Target, a bacterial coiled coil domain-containing protein: MSDKQAYEKKLEAQIDEWNADIDKLKAQAKKASADAEADHEKEIDKLESRRDDMKEKLDELKSASEDAWEDIKDGAESAWSSMSDAVSSAASRF

Starting design, an 87-residue minibinder: SLRERALAALDRARREYGGDSPDDREIRKWISKLRSAFAEMPDERFRELAQIALRAMARYAEMNDNPRVRESLARIVAELERILASQ

The site spans two helical stretches of the target. One is polar and charged, with Gln14, Glu17, Asp21, Lys24 and Gln28. The other runs from Glu77 through Trp80, Asp85 and several serines to Ser92, with Phe94 just beyond. The binder meets them with helix 2, helix 3 and the loop between. All structures and binding effects here are computed, and none are measured. Every edit is to the binder, and the starting design is the first running best.

The first mutant, K33E with R45K, is predicted to be about binding-neutral. Binder Lys33 in helix 2 forms a salt bridge with target Asp85, and glutamate puts a like charge there instead. In the binder's loop, Arg45 hydrogen-bonds to target Gln28 and the Phe94 backbone and rests against Lys31, whereas lysine only grazes this patch. The contacts do not explain why these losses cost so little. Neither edit is kept.

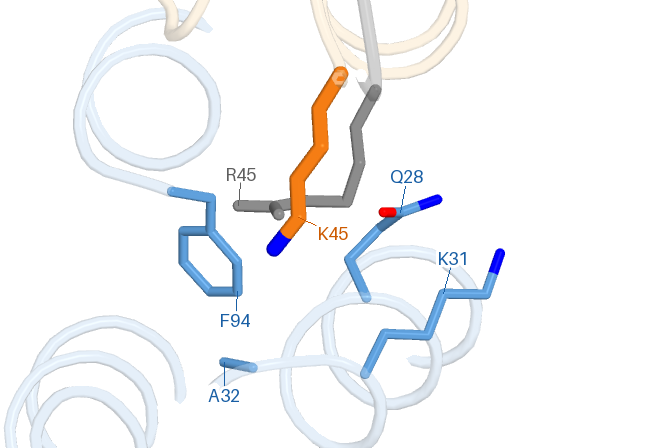
R45K near target Gln28, Lys31, Ala32 and Phe94, with the old side chain gray, the new one orange and target residues blue. In every panel, a dashed line is a polar contact in that particular model; a bond that most other predictions lack is treated as absent in the text.

With R45Y, the binder is expected to hold the target less firmly. The tyrosine cannot be placed reliably. Since the lysine mutant is tolerated, this loop position may prefer a flexible, positive side chain to a ring. Arg45 stays.

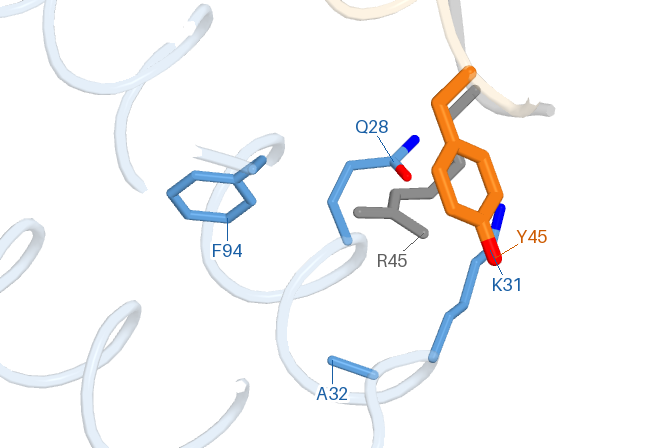
R45Y beside target Gln28, Lys31, Ala32 and Phe94.

Predicted consequence of L49Y with Y60K, both in helix 3: roughly preserved binding. Tyrosine keeps the leucine's contacts with target Gln28 and Phe94 but loses Ala91. Lysine at 60 gives up target Trp80 and gains a salt bridge to Asp85. Gains and losses may cancel, and the running best is unchanged.

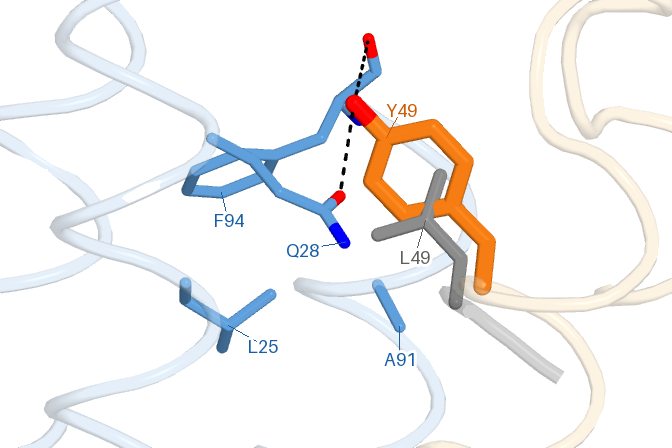
L49Y among target Leu25, Gln28, Ala91 and Phe94.

R55Y is a large predicted loss for binding. Binder Arg55 in helix 3 pairs with target Glu17, although it also lies near the like charge of Lys24. Tyrosine has no dependable placement and cannot supply that salt bridge, which may account for the loss. The edit is dropped.

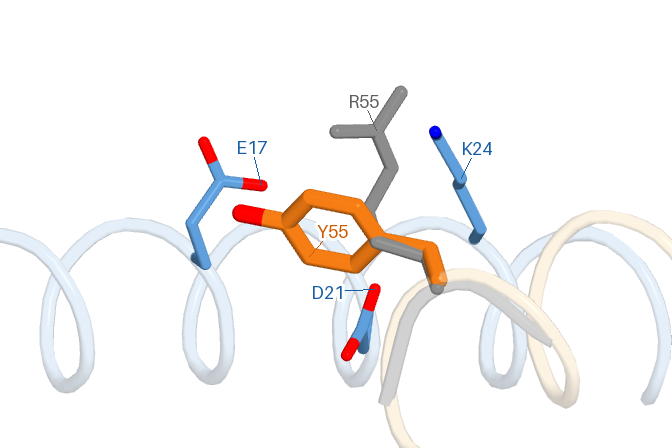
R55Y laid onto the earlier design's pose, with target Glu17, Asp21 and Lys24.

With A37H, the modelled binder holds the target more firmly. The alanine in helix 2 reaches only target Ser88. Histidine extends to Ser89 and Ser92 and hydrogen-bonds to Asp85, so a larger polar side chain seems to suit this hydroxyl-rich surface. This mutant becomes the running best.

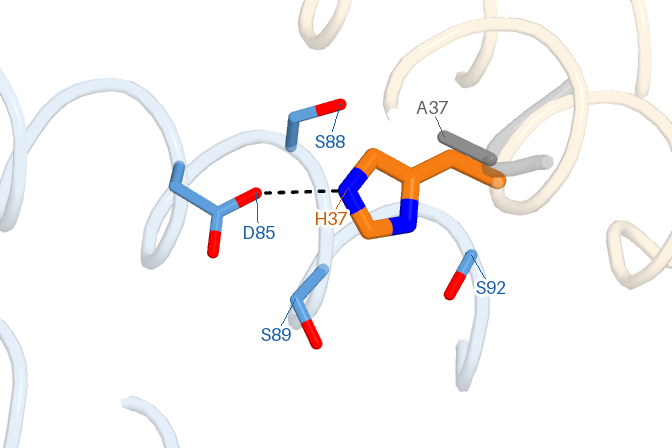
A37H facing target Asp85, Ser88, Ser89 and Ser92.

Computed consequence of E48M: weakened binding. Binder Glu48 in helix 3 only brushes target Gln28, and the methionine's position is uncertain, so the contacts offer no clear explanation. Glu48 is retained.

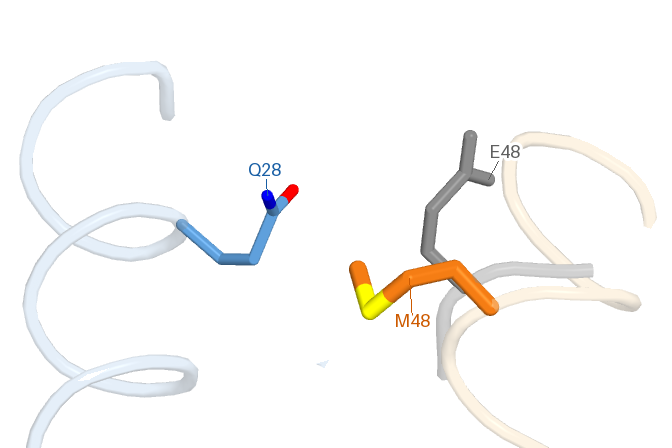
E48M next to target Gln28.

E40Q with Y60L is a predicted gain for binding. In the running best, Glu40 of helix 2 hydrogen-bonds to target Ser92, which glutamine hardly reaches. Binder Tyr60 lies against target Trp80, Ser81 and Ser84, while leucine keeps only Ser81. The thinner contacts do not explain the gain, and neither edit can be credited alone. Both are carried forward.

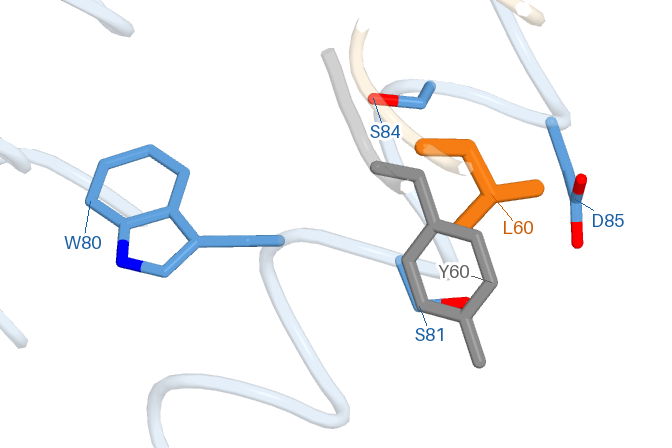
Y60L with target Trp80, Ser81, Ser84 and Asp85.

With A56E, the binder is predicted to grip less firmly. Binder Ala56 in helix 3 sits against target Val87. Glutamate adds hydrogen bonds to target Trp18 and Ser84 but presses its charge close to Asp21. Repulsion and the cost of burying a carboxylate probably outweigh the new bonds, and the alanine stays.

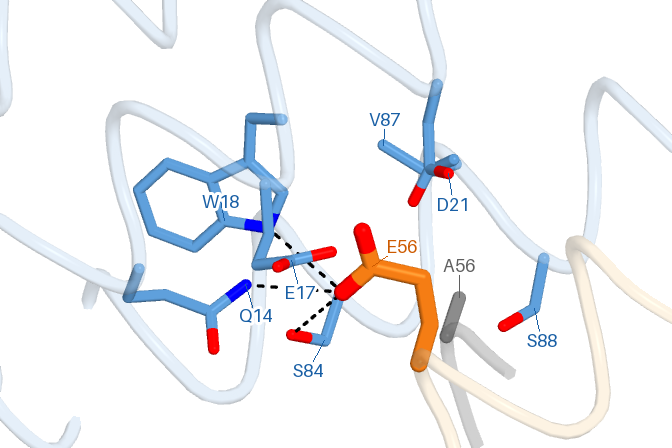
A56E among target Trp18, Asp21, Ser84 and Val87.

Expected consequence of K33P with L49Y: greatly weakened binding. The original lysine pairs with target Asp85, and the leucine touches target Gln28, Ala91 and Phe94. Neither replacement can be located with confidence. Earlier mutants tolerate both L49Y and loss of the salt bridge, so proline disrupting helix 2 is a plausible cause, though it is not isolated. Both edits are discarded.

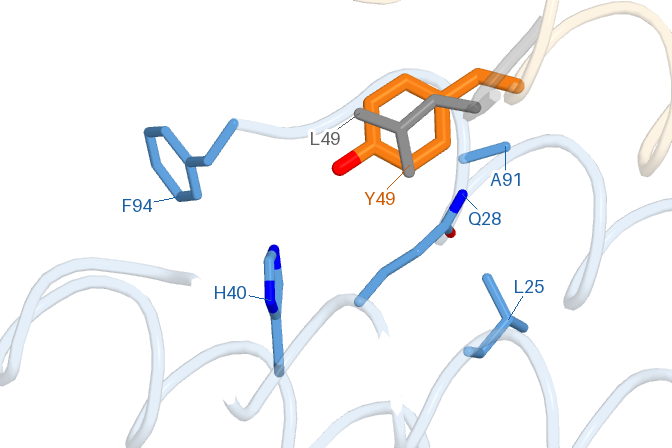
L49Y with target Leu25, Gln28, Ala91 and Phe94.

R59A is a large computed gain for binding. Binder Arg59 in helix 3 lies against target Gln14 and forms salt bridges with Glu17 and Asp21. Alanine gives these up, and its backbone hydrogen-bonds to target Trp80. Meanwhile binder Arg55 gains a hydrogen bond to target Gln14, settles against Glu17 and Asp21, and escapes the like charge of Lys24. The two arginines, a helical turn apart, may have been crowding one acidic patch. This is the new running best.

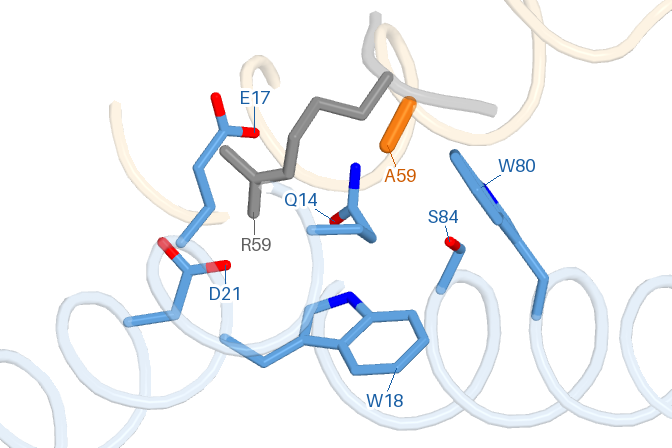
R59A near target Gln14, Glu17, Asp21 and Trp80.

With L49F, the binder's predicted hold is far weaker. Leucine fits among target Gln28, Ala91 and Phe94, whereas phenylalanine finds no well-defined position. A rigid ring may fit poorly here, although tyrosine is tolerated alongside Y60K, so any such penalty depends on context. Leu49 stays.

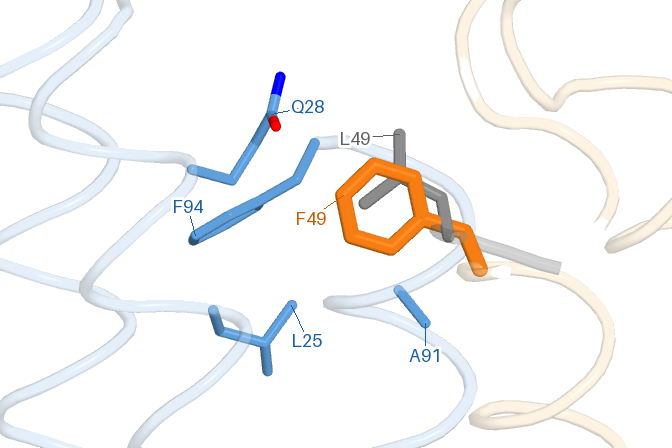
L49F among target Leu25, Gln28, Ala91 and Phe94.

Modelled consequence of Q40L: weakened binding. Leucine makes fuller contact with target Ser92 than glutamine does, while binder Arg45 loses touch with target Ala32. A hydrocarbon side chain may be a poor partner for the serine hydroxyl. Gln40 is kept.

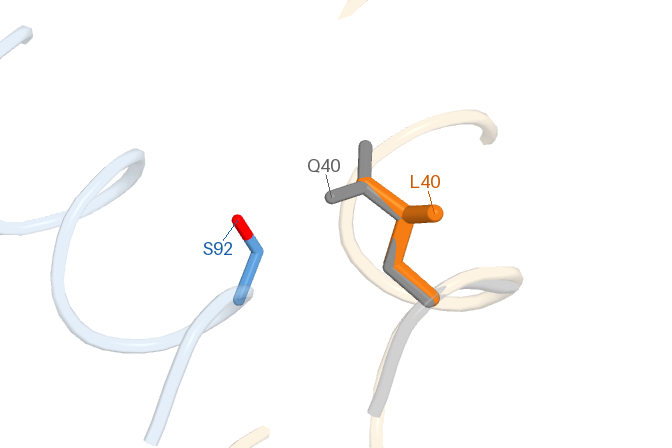
Q40L beside target Ser92.

R45W with R55V is a large predicted loss for binding. Binder Arg45 now rests on target Lys31 and Ala32 and bonds to the Phe94 backbone, while binder Arg55 bonds to target Gln14 and pairs with Asp21. Neither replacement is placed reliably. Removing polar anchors at both ends of the site probably hurts, but their shares cannot be separated. Both arginines remain.

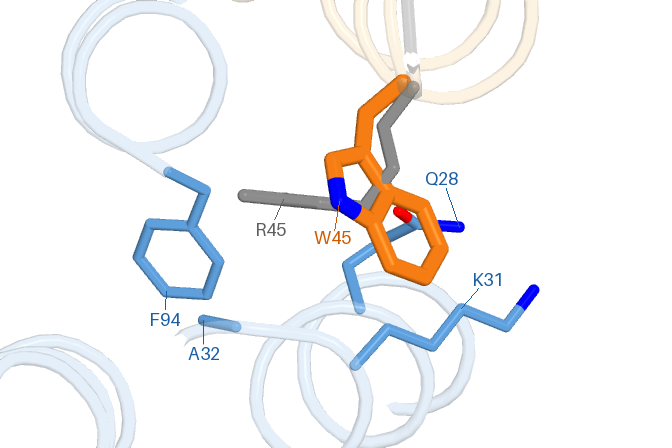
R45W laid onto the earlier design's pose, with target Gln28, Lys31, Ala32 and Phe94.

With H37F, the binder is expected to hold the target far less firmly. Phenylalanine covers target Ser88, Ser89 and Ser92 as histidine does, but cannot make the hydrogen bonds that histidine now forms with Ser88 and Ser92. Binder Arg55 also loses its bond to target Gln14. This suggests that histidine's polar nitrogens matter beyond its bulk, and His37 stays.

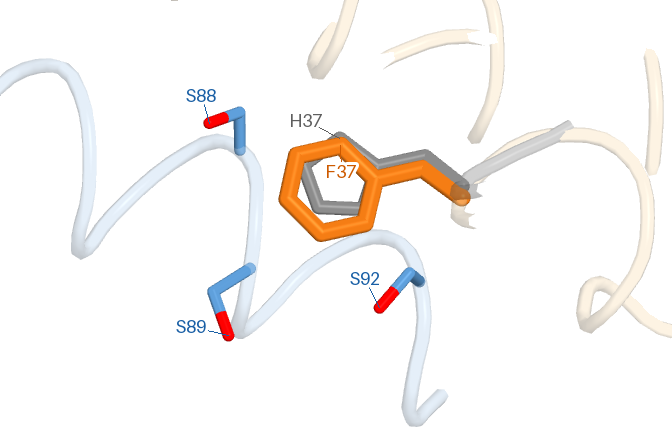
H37F facing target Ser88, Ser89 and Ser92.

Predicted consequence of A56S: weakened binding. Serine keeps the alanine's contacts with target Val87 and Ser88 and adds a hydrogen bond to the Ser84 backbone, while binder Arg45 slips off target Ala32. As with glutamate, a new bond may not repay stripping water from a polar group here. The edit is not kept.

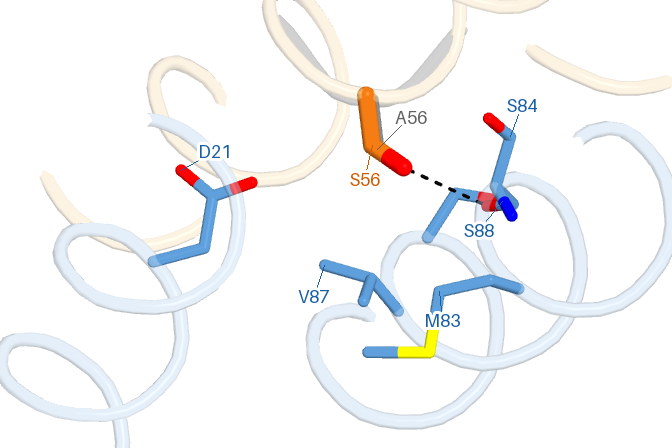
A56S near target Ser84, Val87 and Ser88.

R55F is a large computed loss for binding. The ring's position is uncertain, and it can replace neither the arginine's hydrogen bond to target Gln14 nor its salt bridge to Asp21. Together with the tyrosine and valine mutants, this points to a need for positive charge or hydrogen bonding at 55. The running best stands.

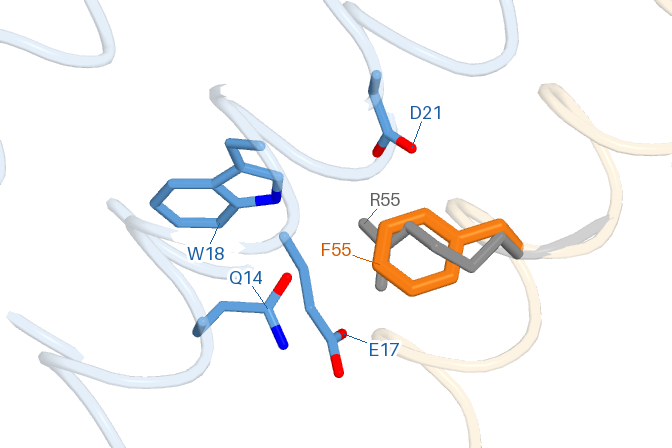
R55F laid onto the earlier design's pose, with target Gln14, Glu17, Trp18 and Asp21.

The overall best carries A37H, E40Q, R59A and Y60L. It is predicted to bind far better than the start, and its interface is modelled with confidence.

Final design: SLRERALAALDRARREYGGDSPDDREIRKWISKLRSHFAQMPDERFRELAQIALRAMAALAEMNDNPRVRESLARIVAELERILASQ

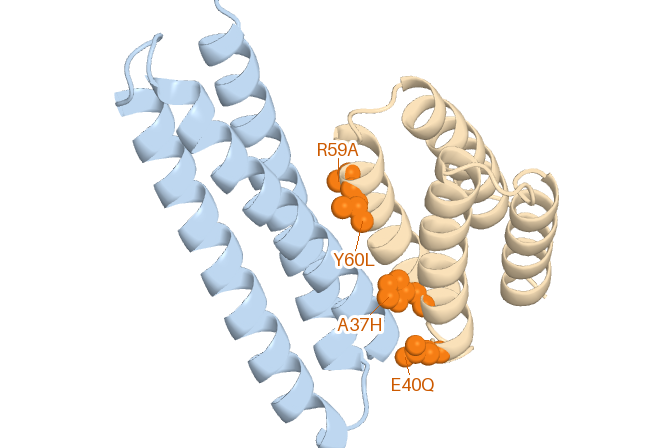
The final complex, with the target pale blue, the binder pale orange and the side chains changed from the start as orange spheres.

Against this target, the predictions favor polar anchors around a compact nonpolar middle. The anchors are a hydrogen-bonding histidine at binder position 37 against target Ser88 and Ser92, a flexible positive residue at 45 near the target's Phe94 backbone, and arginine at 55 on target Gln14, Glu17 and Asp21. A small residue at 59 appears to give that arginine room. In the middle, they favor binder Leu49 against target Ala91 and Phe94, and binder Ala56 against target Val87. Binder Gln40 and Leu60 are favored as a pair, while Met41, Pro42 and Ile52 supply packing that no edit tests.

The predictions argue against aromatic replacements for either anchoring arginine, phenylalanine at 37 or 49, polar side chains at 56, leucine at 40, methionine at 48 and probably proline in helix 2. Extra contacts alone are a poor guide on this surface: added hydrogen bonds at 56 accompany weaker predicted binding, while giving up the salt bridges at 59 accompanies a large predicted gain.